# Substitutions in a minibinder against an HU family DNA-binding protein

Target, an HU family DNA-binding protein: MRKSDLAAAIADKADLTKDKAGQVLNVILEEISQALSKKDNVTLVGFGTFEPRHRGARTGKNPQTGEPVKIKASNTVAFKPGKSLKESVN

Starting minibinder: SNEEAVLFFYRTFILLFAFKAKEEPQKAEIYRQLGEGMLTSFKEMKGVSPRKVAAIEREFRAILQ

All structures and binding effects here were computed, and would need experiments to confirm them.

## 1. Valine 48 to tyrosine

Val48, in a binder loop, rested against the target's Val89. With tyrosine engineered in its place, the target was predicted to find the binder a looser partner. Tyr48 still reached Val89, but the binder's Val6 lost that residue and its Met45 lost target Lys86. The larger ring may have crowded its neighbours off this helix.

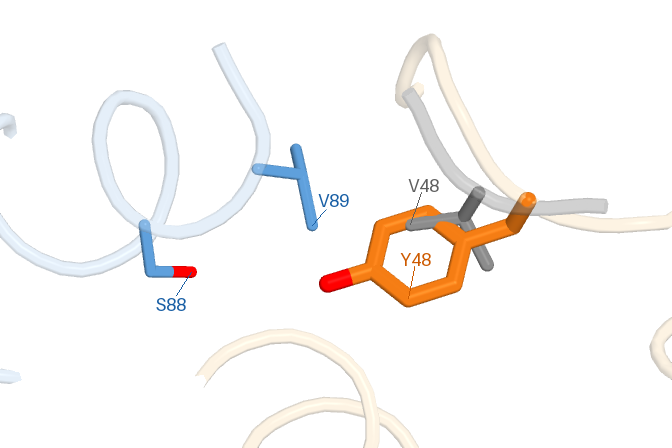
Valine 48 to tyrosine beside target Ser88 and Val89, with the old side chain gray, the new one orange and target residues blue. The close-ups each come from a single predicted structure, whose polar contacts are dashed; the description keeps to bonds found in a majority of the models.

## 2. Arginine 11 to methionine

Arg11, in the binder's first helix, lay against target Met1. Methionine here was expected to leave affinity essentially intact, and the starting design remained the running best. Met11 kept the contact, although binder Val48 slipped off target Val89. Arginine's charge probably mattered little here.

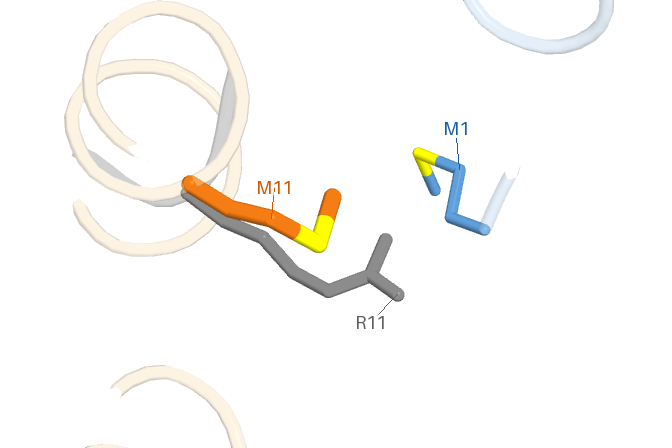
Arginine 11 to methionine beside target Met1.

## 3. Phenylalanine 17 to methionine

Phe17, in the first helix, sat among target Leu29, Ile32 and Phe50. In silico, methionine lowered affinity sharply. The mutant could not be placed reliably on the target, so its contacts were unknown. A flexible chain may have been a poor replacement for a broad, rigid ring in this hydrophobic patch.

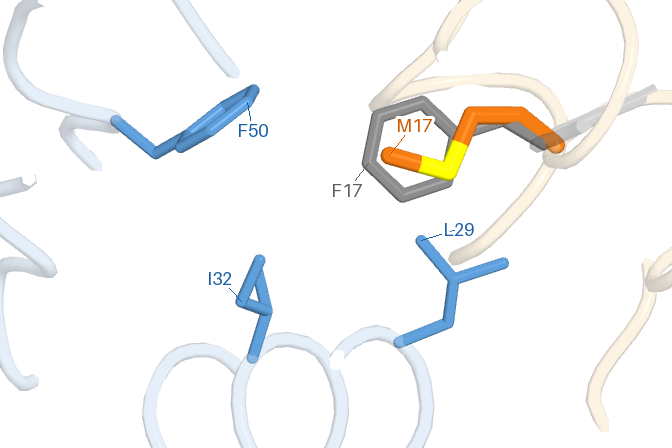
Phenylalanine 17 to methionine among target Leu29, Ile32 and Phe50.

## 4. Leucine 34 to proline

Leu34, in the binder's second helix, touched target Ile32, Ser33, Leu36, Phe50 and Val77. The predicted outcome of substituting proline was a gain in binding, and this mutant became the running best.

Pro34 kept Leu36, Phe50 and Val77. The backbone of binder Ile30 gained a hydrogen bond to target Ser33, and binder Phe8 and Tyr31 reached target Leu6 and Glu30 respectively, while some first-helix contacts lapsed. Proline usually strains a helix, but a shorter side chain may have let this one settle closer.

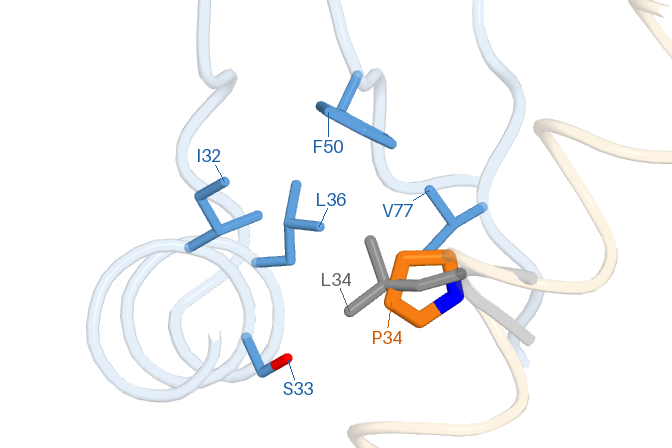
Leucine 34 to proline with target Ile32, Ser33, Leu36, Phe50 and Val77.

## 5. Serine 41 to alanine

Ser41, in the second helix, touched target Phe79 and hydrogen-bonded to its backbone. Once alanine was built in, the modelled binder made a looser partner than the running best. Ala41 touched target Phe79 and Pro81 without the hydrogen bond, and binder Phe9 lost Phe79. The hydroxyl had probably helped align the helix with the target's strand.

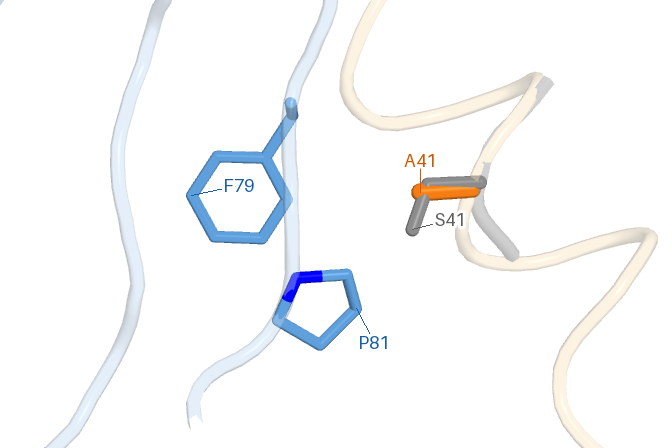
Serine 41 to alanine beside target Phe79 and Pro81.

## 6. Glutamine 33 to phenylalanine and serine 41 to isoleucine

In the second helix, Gln33 touched target Asn75 and Val77 and hydrogen-bonded to the Asn75 backbone, as Ser41 did to that of target Phe79. Phenylalanine and isoleucine together were expected to lower affinity greatly. No dependable binding arrangement emerged. Neither new side chain could form those hydrogen bonds, a plausible cause, but their effects could not be separated.

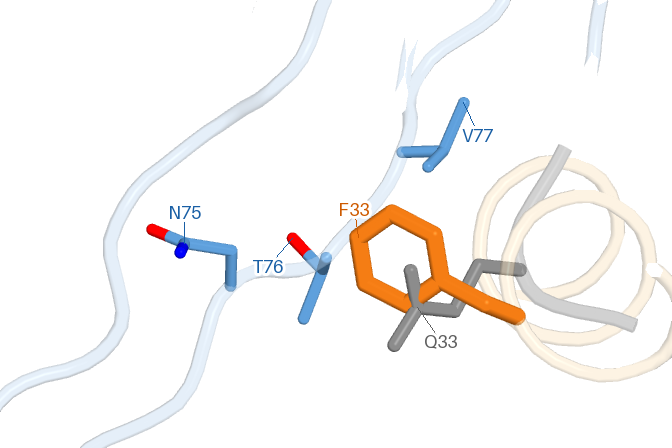
Glutamine 33 to phenylalanine beside target Asn75, Thr76 and Val77.

## 7. Phenylalanine 9 to isoleucine

Phe9, in the first helix, nestled among target Leu44, Phe47, Phe79 and Leu85. In silico, isoleucine cut affinity severely, and the binder's position became uncertain. Hydrophobicity alone seemed insufficient, perhaps because the shorter, branched chain lacked the reach and flat face of an aromatic ring.

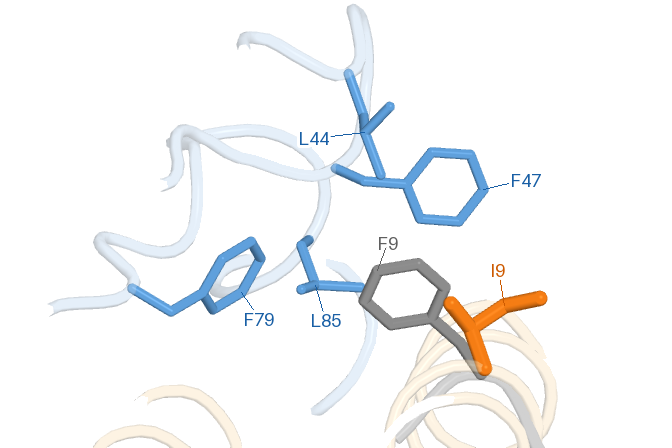
Phenylalanine 9 to isoleucine, overlaid on the earlier design's pose, with target Leu44, Phe47, Phe79 and Leu85.

## 8. Serine 41 to tyrosine

This mutant replaced only Ser41, the binder's hydrogen-bond partner for the backbone of target Phe79. The computed outcome of tyrosine was a large loss of binding, with no trustworthy complex to inspect. Tyrosine also carries a hydroxyl, but its ring probably held that group too far out and needed more room than the site offered.

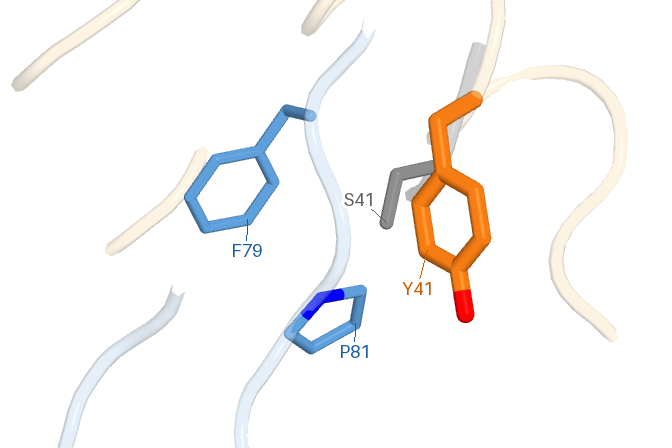
Serine 41 to tyrosine beside target Phe79 and Pro81.

## 9. Asparagine 2 to serine and phenylalanine 13 to arginine

In the first helix, Asn2 touched target Ser88 and hydrogen-bonded to its backbone, while Phe13 leaned on target Leu29. With both substitutions engineered in, the target was predicted to find the binder a far looser partner. The model left the docking unresolved. Placing arginine's charge on a hydrophobic face was the likelier cause, although neither change was tested alone.

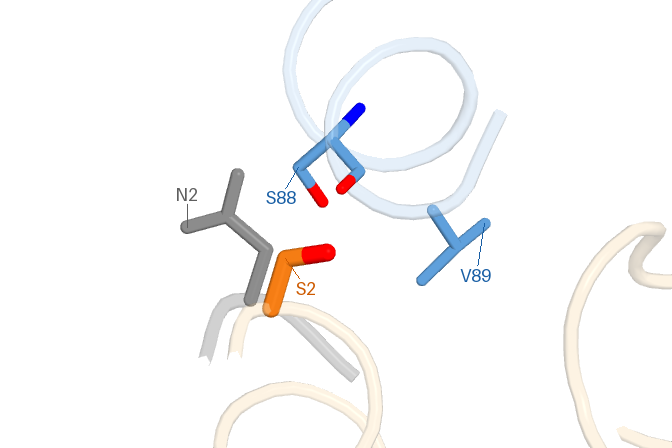
Asparagine 2 to serine, overlaid on the earlier design's pose, with target Ser88 and Val89.

## 10. Leucine 16 to arginine

Leu16, in the first helix, contacted target Lys3, Leu6 and Leu29. Arginine here was expected to lower affinity steeply. Its contacts could not be assigned with confidence, but a long, positive side chain would probably have fitted badly between the target's leucines and close to Lys3.

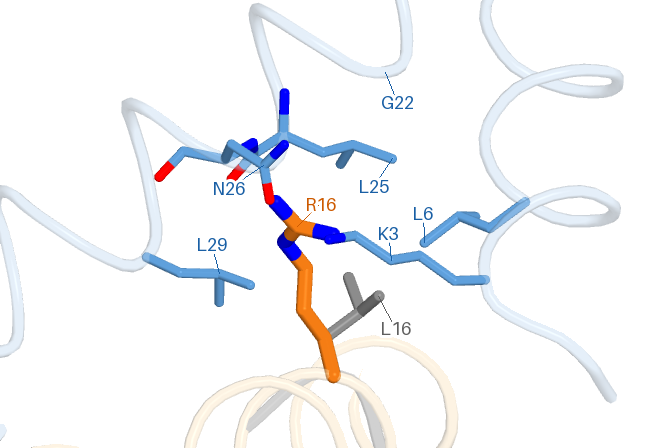
Leucine 16 to arginine, overlaid on the earlier design's pose, with target Lys3, Leu6, Leu25, Asn26 and Leu29.

## 11. Proline 34 to alanine and methionine 45 to leucine

Binder Pro34 touched target Leu36, Phe50 and Val77, and Met45, in the loop after the second helix, touched target Pro81, Leu85 and Val89. In silico, the two substitutions raised affinity, and both entered the running best.

Ala34 touched only Phe50, while Leu45 lay on target Leu85, Lys86 and Val89. Binder Leu15 and Leu16 regained target Met1 and Leu25 respectively, although the backbone hydrogen bond from binder Ile30 disappeared. Alanine may have kept position 34 small while favoring the helix, and leucine may have fitted the target's last helix more snugly. Neither could be credited alone.

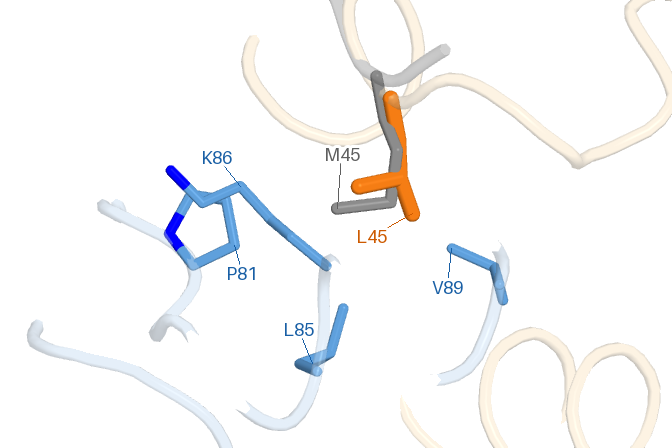
Methionine 45 to leucine with target Pro81, Leu85, Lys86 and Val89.

## 12. Glutamate 24 to glycine and leucine 45 to valine

Glu24, in the loop between the binder's helices, sat near the like charge of target Glu30, while Leu45 covered target Leu85, Lys86 and Val89. The predicted outcome of this pair was a large loss of binding. Gly24 made no lasting contact, and Val45 reached only Val89. Any relief from repulsion was apparently outweighed by poorer packing, a floppier loop, or both.

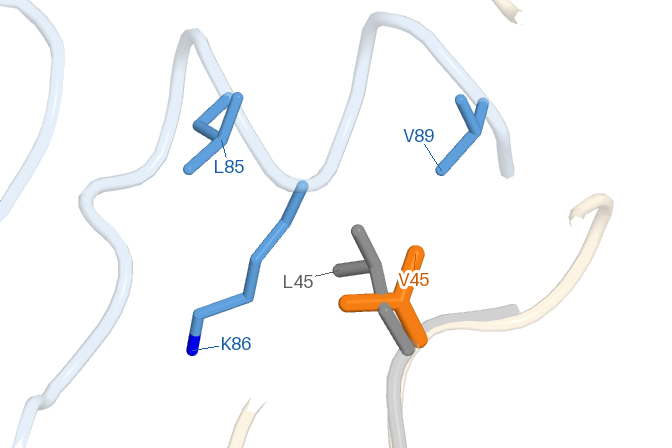
Leucine 45 to valine with target Leu85, Lys86 and Val89.

## 13. Phenylalanine 9 to tryptophan

Binder Phe9 still lay among target Leu44, Phe47, Phe79 and Leu85. With tryptophan engineered in, the target was predicted to find the binder a tighter partner, and the mutant became the running best.

Trp9 touched target Ile10 and Phe47. Binder Phe13 picked up target Leu44 and Phe47, and binder Lys20 hydrogen-bonded to target Asn26, while binder Arg11 and Leu15 left target Met1. The larger ring seemed to redistribute the packing, reaching the target's first helix while Phe13 covered part of the vacated patch.

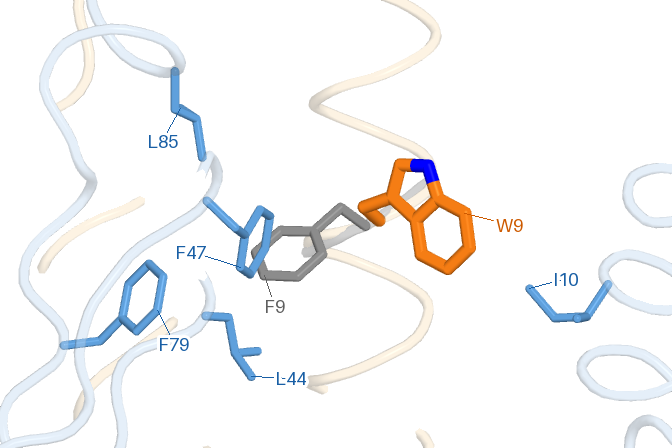
Phenylalanine 9 to tryptophan with target Ile10, Leu44, Phe47, Phe79 and Leu85.

## 14. Phenylalanine 17 to isoleucine

Binder Phe17 spanned target Leu29, Ile32 and Phe50. Isoleucine was expected to lower affinity relative to the running best. Ile17 retained only Phe50, and binder Phe13 and Leu16 also lost Leu29. New hydrogen bonds from binder Tyr31 and Gln33 to the target's backbone evidently did not compensate. As with methionine, the missing ring was the likely problem.

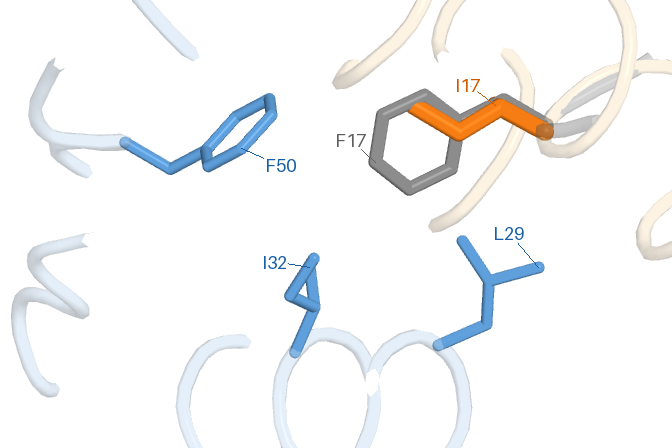
Phenylalanine 17 to isoleucine among target Leu29, Ile32 and Phe50.

## 15. Lysine 20 to threonine and leucine 45 to glutamate

Lys20, in the first helix, formed a salt bridge with target Glu30, hydrogen-bonded to Asn26 and touched Leu29. Binder Leu45 rested on target Leu85 and Lys86. In silico, the two substitutions lowered affinity drastically, leaving no reliable picture of the complex. Removing the salt bridge or putting a charge against Leu85 could each have contributed.

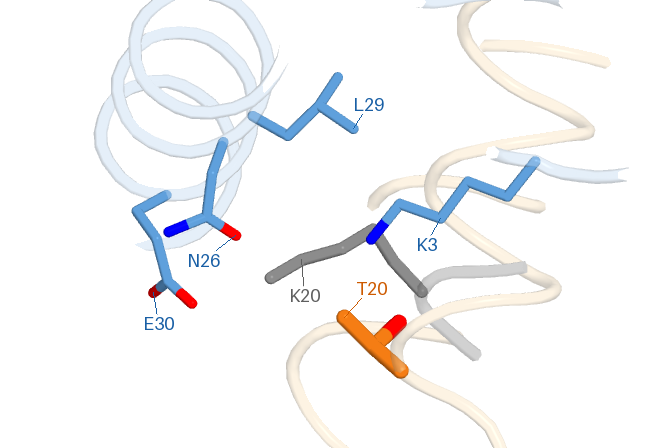
Lysine 20 to threonine, overlaid on the earlier design's pose, with target Lys3, Asn26, Leu29 and Glu30.

## 16. Leucine 16 to glycine and glutamine 33 to leucine

Binder Leu16 contacted target Lys3, Leu6, Leu25 and Leu29, and binder Gln33 lay along target Thr76 and Val77. The computed outcome of the two substitutions was a gain in binding, and both were carried into the running best.

Gly16 only grazed Leu6 and Leu29, while Leu33 kept Thr76 and Val77. Binder Phe13 traded target Leu29 for Ile32, and binder Lys20 pressed against target Glu30 but lost its hydrogen bond to Asn26. Less bulk at 16 may have let the helix resettle, or leucine may have suited Val77 better. The contacts did not clearly explain the gain.

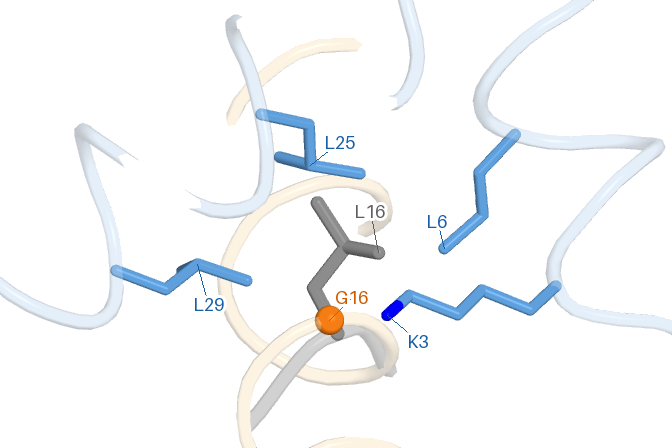
Leucine 16 to glycine with target Lys3, Leu6, Leu25 and Leu29.

## 17. Phenylalanine 42 to leucine

Phe42, in the binder's second helix, had no persistent contact with the target. With leucine built in, the modelled binder was an essentially unchanged partner, and the substitution was not kept. Leu42 also stayed off the target, which probably explained the indifference.

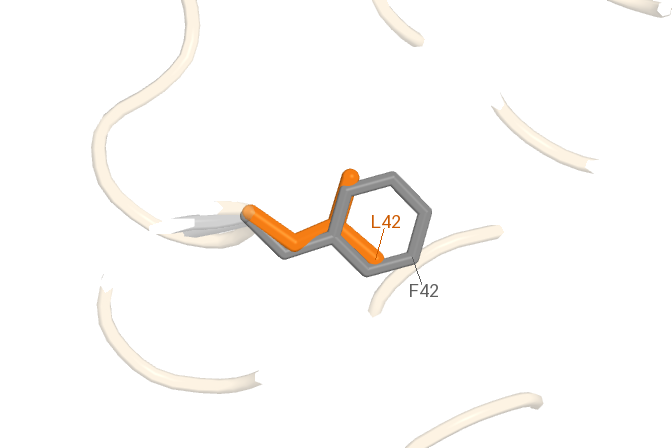
Phenylalanine 42 to leucine, with no target residue near enough to draw.

## 18. Threonine 12 to tyrosine and phenylalanine 13 to tyrosine

In the first helix, Thr12 touched target Ile10, and Phe13 sat among target Ile28, Ile32, Leu44 and Phe47. The two tyrosines were expected to lower affinity, so the running best stood. Tyr12 reached target Leu6, Ile10 and Leu25, while Tyr13 lost Ile32. Burying a hydroxyl at 13 or crowding at 12 may have cost more than the added packing returned.

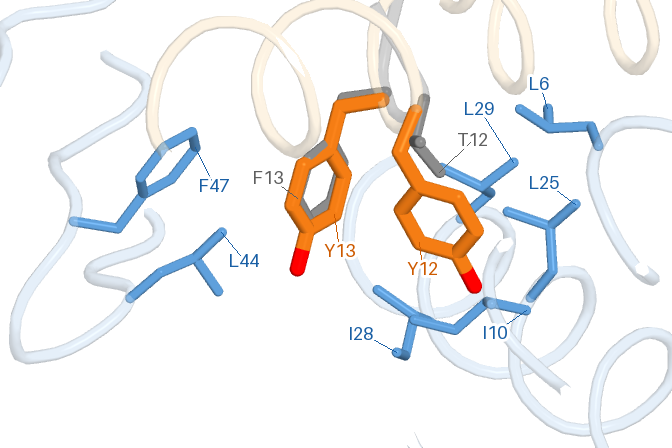
Threonine 12 and phenylalanine 13 to tyrosine, with target Leu6, Ile10, Leu25, Ile28, Leu29, Leu44 and Phe47.

## The final design and what the target favored

The best design overall carried phenylalanine 9 to tryptophan, leucine 16 to glycine, glutamine 33 to leucine, leucine 34 to alanine and methionine 45 to leucine. It was predicted to bind far better than the start, through a confidently modelled interface.

Final sequence: SNEEAVLFWYRTFILGFAFKAKEEPQKAEIYRLAGEGMLTSFKELKGVSPRKVAAIEREFRAILQ

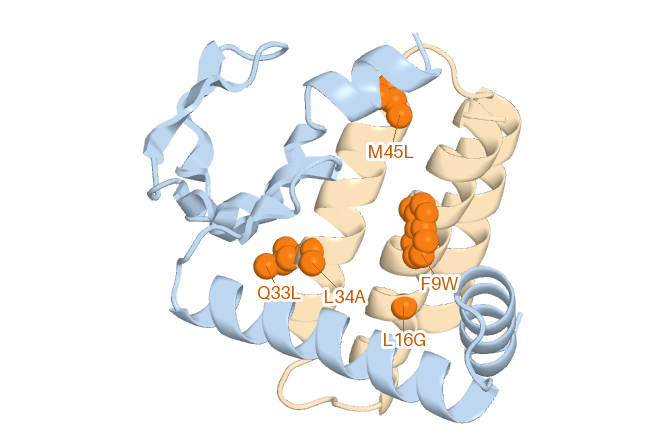
The final complex, with the target pale blue, the binder pale orange and side chains that differ from the start as orange spheres.

The predictions favored an aromatic face on the binder's first helix: Trp9 on target Phe47, Phe13 among target Ile28, Ile32, Leu44 and Phe47, and Phe17 on target Leu29, Ile32 and Phe50. Single substitutions supported rings at 9 and 17, whereas the evidence at 13 came only from paired changes. Binder Tyr10 and Met38, never varied, extended the packing to target Phe79.

Around this core, the predictions favored small residues at binder positions 34 and 41. Serine was preferred at 41, although its hydrogen bond was absent from the final model. Gly16, Leu33 and Leu45 each arrived in a favorable pair, with Leu45 covering target Leu85, Lys86 and Val89. At the rim, binder Lys20 and Glu23 formed salt bridges with target Glu30 and Lys3 respectively.

The changes to avoid, by these predictions, were non-aromatic replacements at binder positions 9 and 17, arginine at 16, and tyrosine at 41 or 48. Pairs that put a charge at 13 or 45, or shortened 45 to valine, also fared badly.